# Recognizing an arginine-rich surface on a bacterial SCP orthologue

The site on this bacterial SCP orthologue domain-containing protein posed a problem of mixed chemistry. Arginines and a few acidic residues lay among exposed valine, proline and phenylalanine side chains. Covering nonpolar groups is generally favorable, but it can also strip water from neighboring charges, which is costly unless they find new partners.

Target sequence: MSAKRRTDPAVGQQALAAWCSARTCSASGIDRRTLATAVRYALEEFAARHPGGSVEVRVPPFGVTQAVAGPRHTRGTPPSTVESDPSTWLALVTGDADFAAAVGQNSVAASGVRSDISHLLPLFDAQGRSLG

Starting minibinder, 89 residues: MEVRVGVLQLEGGDEIGDEELLRLAAEFGRTESPAVAERLKALLRRYMEEEGAERIIIWVEDDRGLREANVEDPDRPIVLRRLPPFASQ

The two are predicted to dock like this:
Amino acid sequence: MSAKRRTDPAVGQQALAAWCSARTCSASGIDRRTLATAVRYALEEFAARHPGGSVEVRVPPFGVTQAVAGPRHTRGTPPSTVESDPSTWLALVTGDADFAAAVGQNSVAASGVRSDISHLLPLFDAQGRSLG
Amino acid sequence: MEVRVGVLQLEGGDEIGDEELLRLAAEFGRTESPAVAERLKALLRRYMEEEGAERIIIWVEDDRGLREANVEDPDRPIVLRRLPPFASQ
């Protein structure tokens, strides 16, 4: 099996920082490759900090991971899932969005008894630096 | 038109960078050809057996929108369905 982390942390950090900067200067935006890199980096960091297989976090079209301790899904049983678009995912991990509010606004689709990951967020500060 | 293929593995997700798999997934998204589907299934079977993946997720993004297939058994038909919208709809 390939290694869980594919994104060089320095490259991922730079992409996330670029996204955080662009959000305050929104007119210029960031390119799709940088957005994808930031999304994948954040997914990898989430899984690294919360290893396990009880929750599937999906950010189409850029990435998916399994994370969080607890029972893994078994044959024929769907996992608990958290799904959002890229900007919502990055807002959640940087503290710019509240998980419960995002679910209530239909910006996050959360399904299954283990899908509430609010206590595991954020991972980064507003500038994209790791909260360790 | 962009096509991306992700691999959901036992201990985290990973993106497949295999050029032929991406090309076949794109062609299947465009045509839904049974012949392309069979070649795509053969490659997916290899990844599931060799990489230990229990499920492979395919995302196709084109003028028909964002579509998804979840492949748990590569011997079953690959079905692309439109991904449910989030707050943007």

All structures and binding outcomes were predicted by evaluating computer-modelled interfaces, and none was measured. Each design was compared with the parent sequence, the best one found up to that point. Target residues are labelled as such, and all others belong to the binder.

## The central strands and their charged rim

With L66→S and E68→D, predicted binding suffered severely. L66 had rested on target P60 and E68 had formed a salt bridge with target R58, but the new design could not be placed reliably on the target. Serine offers less nonpolar surface and aspartate has a shorter reach, so either change could have been responsible.

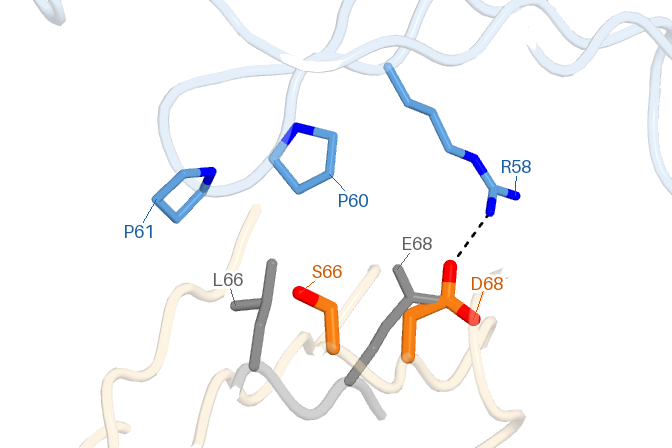
L66→S and E68→D near target R58, P60 and P61, with old side chains in gray, new ones in orange and target residues in blue. Throughout, dashed lines are the polar contacts of just the one model drawn; the description keeps to bonds found in a majority of the models.

What E11→L, D14→E and E51→W did to modelled binding was leave it about as it was. Position 11 exchanged a salt bridge with target K4 for packing against target M1, position 14 lost its bridge to target R6, and position 51 had no stable contact in either form. The new packing may have offset the lost ion pairs. The starting sequence remained the parent.

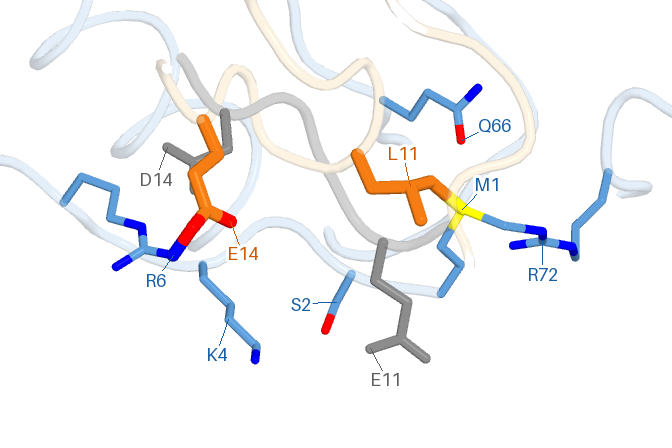
E11→L and D14→E with target M1, K4, R6, Q66 and R72.

The binder with N70→E was expected to bind more avidly than the parent sequence. Asparagine had only grazed target R58, whereas the longer, negatively charged glutamate formed a salt bridge with it, the likely source of the gain. The binder also shifted: I57 met target R58, E72 and A87 gained backbone hydrogen bonds to target R75 and S107 respectively, and L8 left target E56. This change was carried forward.

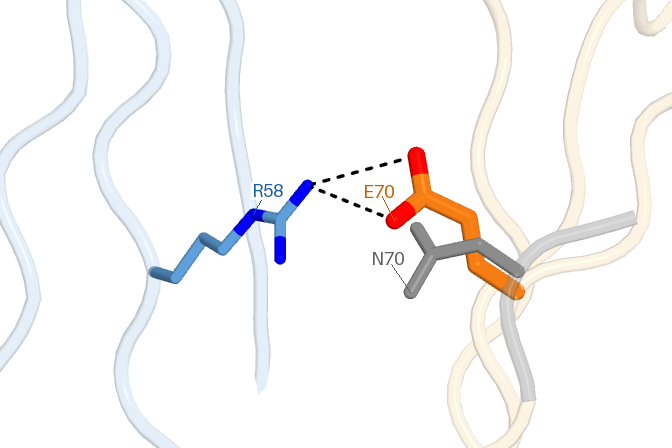
N70→E beside target R58.

In the case of L8→R and Q89→D, computed binding suffered greatly. L8 had no persistent contact in the parent, while Q89 lay against target T88 and hydrogen-bonded to target S107. The design had no dependable bound arrangement, so contacts could not reveal which change did the harm.

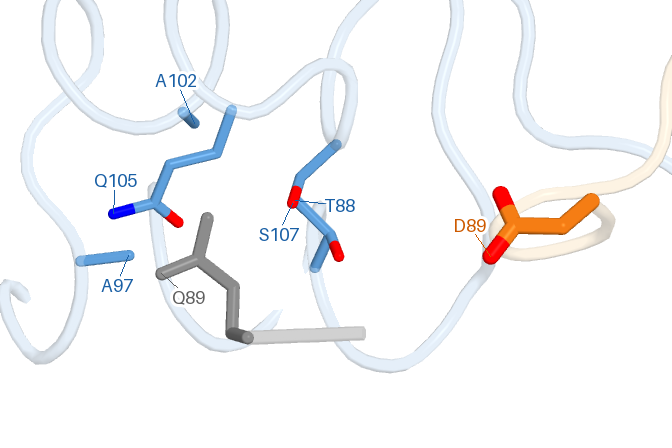
Q89→D, overlaid on the parent's pose, with target T88, A97, A102, Q105 and S107.

The predicted effect of R55→D was to weaken binding sharply. R55 had formed a salt bridge with target E56, despite lying near the like charge of target R58. With aspartate, no convincing complex emerged. Reversing the charge probably turned attraction to target E56 into repulsion.

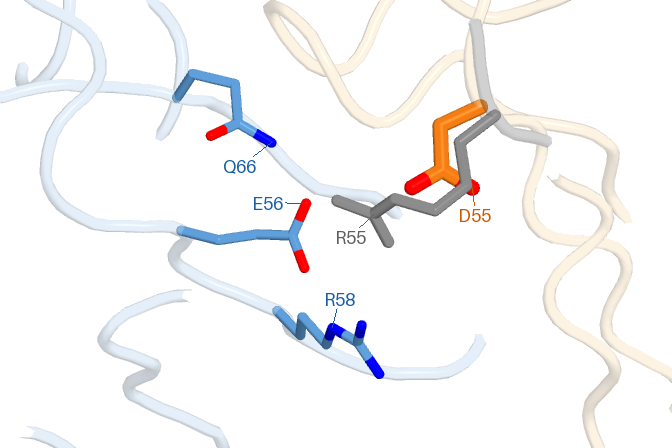
R55→D, overlaid on the parent's pose, with target E56, R58 and Q66.

## The binder's sheet and C-terminal loop

The design with F86→L and R4→F was modelled to hold the target more tightly than its parent. R4 had lacked a stable partner, but phenylalanine settled against target F62, G63 and V64, an uncharged stretch suited to an aromatic ring. L86 kept the contacts with target E83, S84 and S107, giving up target D85 and A109 for target N106. L8 also returned to target E56. Both changes were kept, although their separate contributions were unknown.

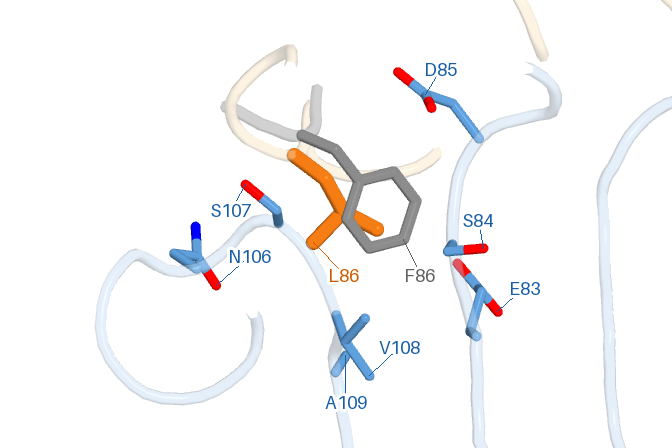
F86→L among target E83, S84, D85, N106, S107 and A109.

As for R55→H, predicted binding was essentially unaffected. Histidine replaced the salt bridge to target E56 with a hydrogen bond and removed the like-charge approach to target R58, while E68 lost its bridge to that arginine. Together with the aspartate result, this suggested that position 55 needed a compatible partner for target E56, though not necessarily a positive one. The parent sequence kept R55.

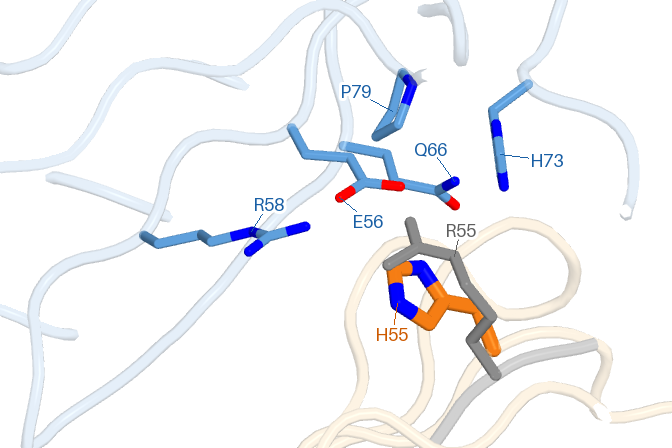
R55→H with target E56, R58, Q66, H73 and P79.

What Q9→L and L86→F did to computed binding was weaken it. Position 9 lost its backbone hydrogen bond to target Q66, and the restored F86 reached target D85 and V108 but left target N106. F4 also slipped off target G63 and V64. The result was consistent with a preference for leucine at 86, without isolating it.

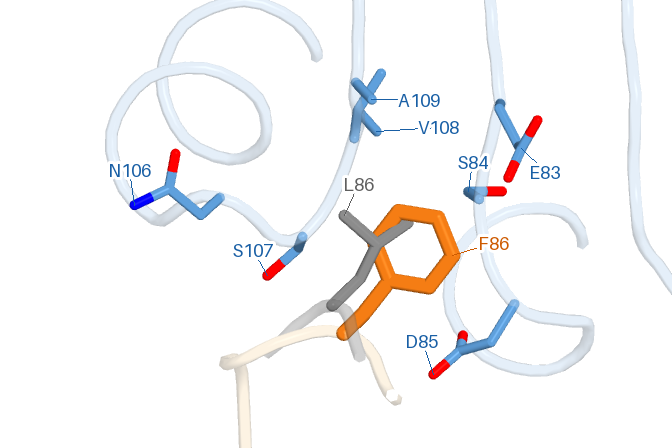
L86→F among target E83, S84, D85, N106, S107 and V108.

The binder with I57→Q, E68→F and Q89→Y was expected to bind far less avidly than the parent sequence. Position 57 traded packing against target R58 for a hydrogen bond to target E56, and position 68 lost its salt bridge with target R58. Y89 lay against target T88, D96 and A97 and hydrogen-bonded to the backbone of target D96. These additions apparently could not repay the losses around the arginine.

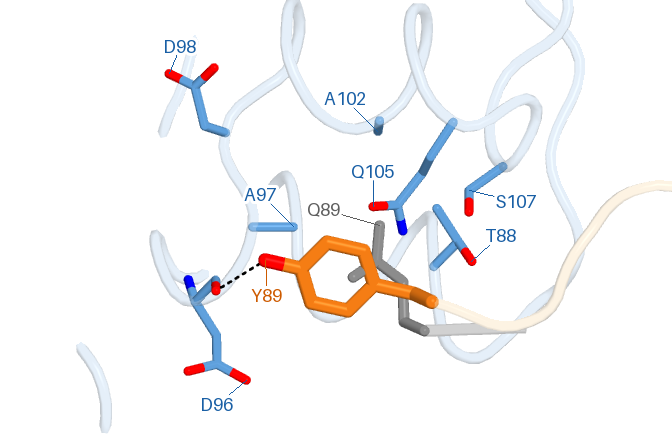
Q89→Y with target T88, D96, A97 and S107.

## The binder's first strand and its neighbors

With Q9→M, E11→P and G17→E, modelled binding improved. E11 had only brushed target Q66 and R72, whereas P11 packed against target Q66 and shared a main-chain hydrogen bond with it. M9 gave up the earlier bond to that residue, and position 17 had no lasting contact before or after. L8 gained target G63 and L10 gained target V64, as F4 moved from those residues to target P61. Proline's restricted backbone may have helped seat the strand, but the changes were tested, and adopted, together.

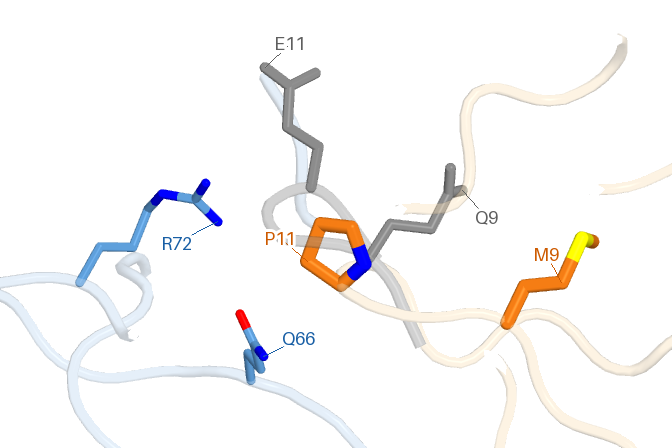
Q9→M and E11→P near target Q66 and R72, with the parent overlaid on the new pose.

The predicted effect of F4→I, E68→N and L86→Q was to weaken binding greatly. I4 kept target R32 and P61 but lost target F62, and neutral N68 could not maintain the salt bridge with target R58. Of leucine's partners, Q86 retained only target S84. Packing and charge pairing were both reduced, so no single cause could be assigned.

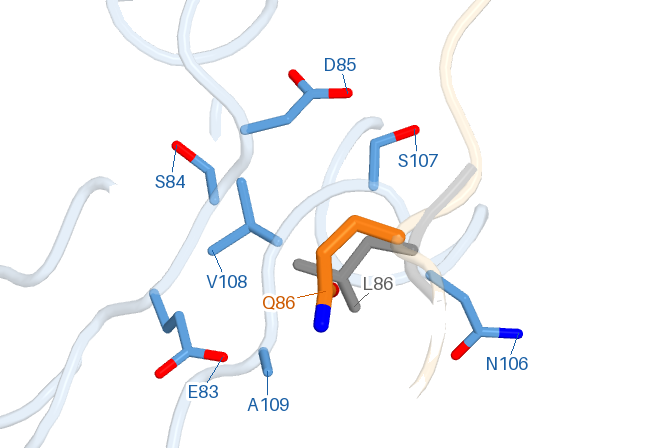
L86→Q with target E83, S84, N106 and S107.

The design with L8→I was computed to bind less avidly than its parent. Leucine had covered target G63 and V64, while isoleucine merely skimmed target E56 and Q66. Nearby, L10 came off target V64 and P11 stopped packing against target Q66. Since the two side chains are isomers, shape was the likely cause: isoleucine branches closer to the backbone.

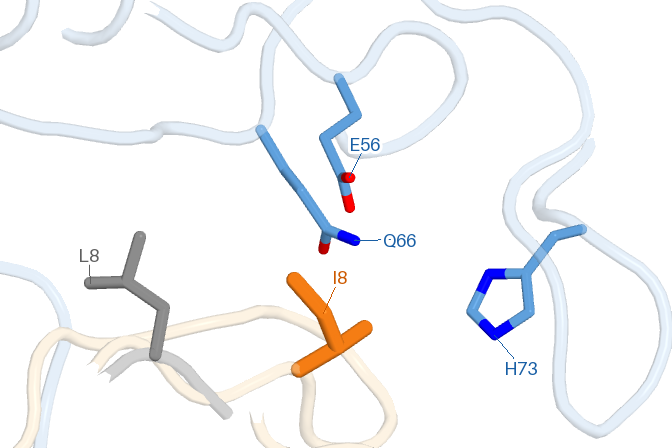
L8→I near target E56, Q66 and H73, with the parent overlaid on the new pose.

In the case of F4→Y, L10→A and W59→F, predicted binding suffered. Y4 stayed on target P61 and F62, exchanging contact with target R32 for a hydrogen bond to target R40. A10 no longer reached target V64. Tryptophan had spanned target R58, V59, P60, P61 and G63, but the smaller F59 covered only the prolines. Reduced nonpolar coverage at 10, 59 or both was a plausible explanation.

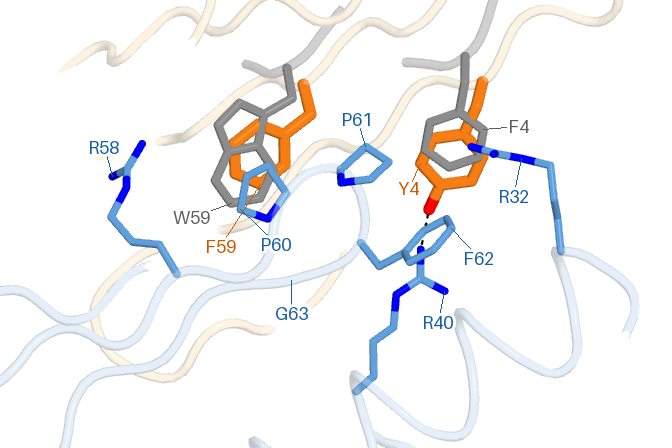
F4→Y and W59→F with target R32, R40, R58, P60, P61 and F62.

## The binder's loops and the target's N-terminal segment

What R64→E did to modelled binding was strengthen it. Neither side chain held a steady contact with the target, so direct contacts did not explain the gain. Elsewhere, G12 gained a backbone hydrogen bond to target R6 and L66 reached target P61, while F4 left target P61 and F62. A more negative binder may have been better attracted to this arginine-rich surface at a distance. E64 entered the parent sequence.

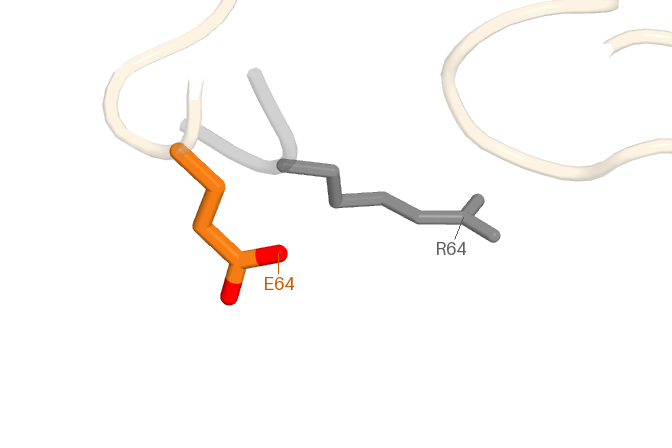
R64→E, with no target residue near enough to be drawn.

The binder with L10→E was expected to bind much less avidly than the parent sequence. Leucine had lain against target V64, whereas glutamate found no stable partner. G12 lost its bond to target R6, although E15 gained one and W59 reached target V64. Extra negative charge seemed unhelpful where it displaced nonpolar packing.

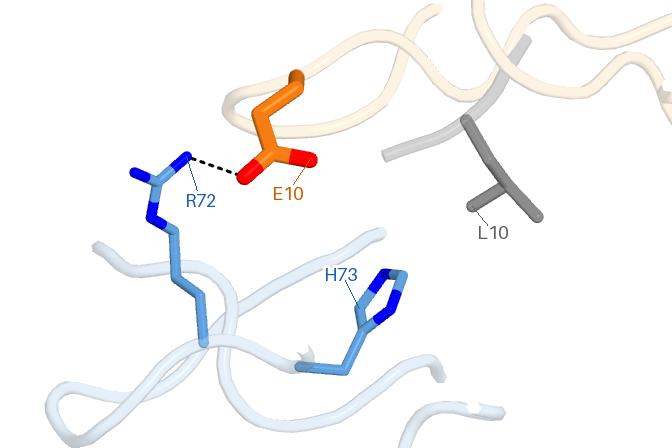
L10→E near target R72 and H73, with the parent overlaid on the new pose.

With P11→D, computed binding suffered heavily. In this parent, proline made only glancing contact with target Q66 and R72, and aspartate lay against target M1 instead. The neighboring strand's contacts also changed, with L8 leaving target G63 and L10 leaving target V64. Proline's value therefore probably lay more in shaping the backbone than in its own contacts.

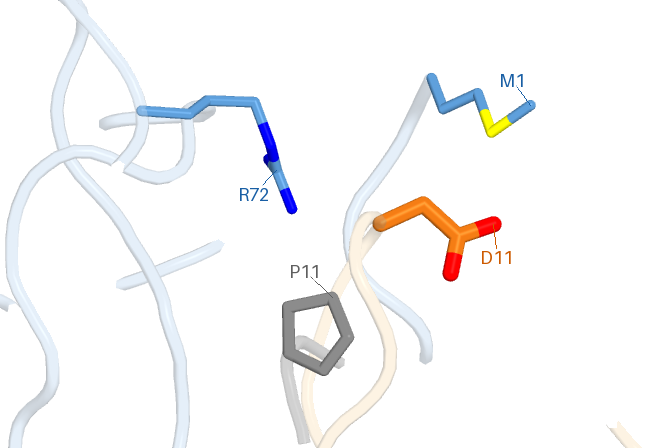
P11→D near target M1 and R72, with the parent overlaid on the new pose.

The predicted effect of G13→F and I16→F was to weaken binding. G13 had lightly touched target V64, and I16 target A3. F13 only brushed target K4 and R6, F16 found no lasting partner, and G12 lost its hydrogen bond to target R6. The rings added bulk with little packing and may have disturbed the local backbone.

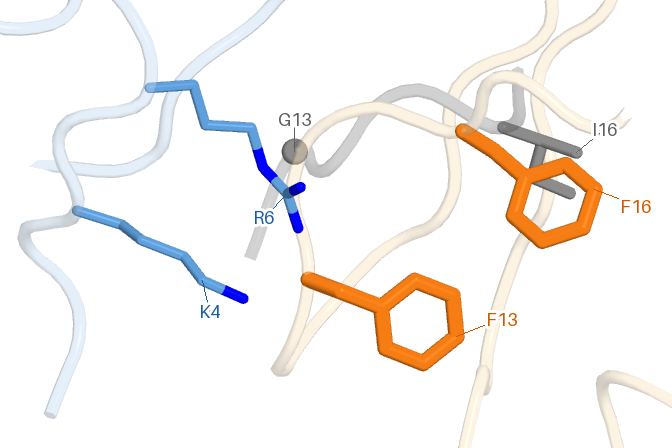
G13→F and I16→F near target K4 and R6, with the parent overlaid on the new pose.

## The interface as a whole

The best design was the one completed by R64→E, which also carried R4→F, Q9→M, E11→P, G17→E, N70→E and F86→L. It was predicted to bind far better than the starting sequence, and its interface was modelled with confidence.

Final sequence: MEVFVGVLMLPGGDEIEDEELLRLAAEFGRTESPAVAERLKALLRRYMEEEGAERIIIWVEDDEGLREAEVEDPDRPIVLRRLPPLASQ

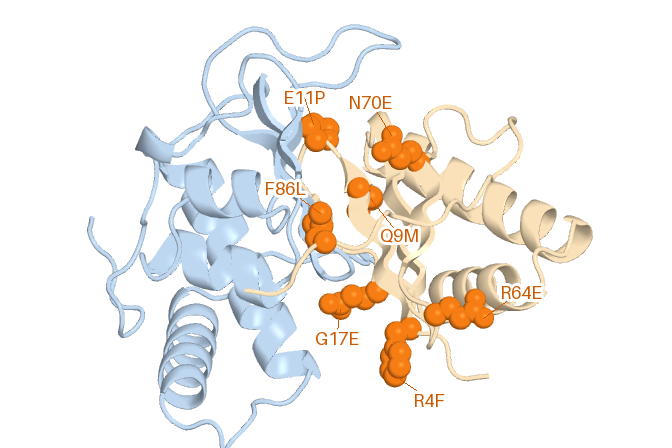
The final complex, with the target in pale blue, the binder in pale orange and side chains that differ from the start as orange spheres.

The predictions favored a closely fitted nonpolar center. Leucines at 8 and 10, together with I57, covered target V64, the broad ring of W59 spanned target R58 through P61, and L66 and L83 rested on target P60. Proline was preferred at 11, probably to position the first strand. F4, finally against target R32, and L86, against target E83, S84, N106 and S107, were favored as a pair.

Around that center, the predictions favored acids facing the target's basic residues. E68 and E70 paired with target R58, E61 with target R32, E15 with target R40 and E54 with target R72, while D14, E17 and E51 engaged the target's K4–R6 segment. Among the binder's acids, only E70 and the noncontacting E64 were credited by single changes. Position 55 faced target E56 and instead suited a hydrogen-bond donor, either arginine or histidine.

The predictions argued against glutamate at 10, aspartate at 11 or 55, and even isoleucine at 8. With less certainty, because the changes came in groups, they also disfavored replacing E68, shrinking W59 and placing aromatic rings at 13 and 16. Added negative charge was favored where it left the nonpolar center intact and did not face an acid on the target.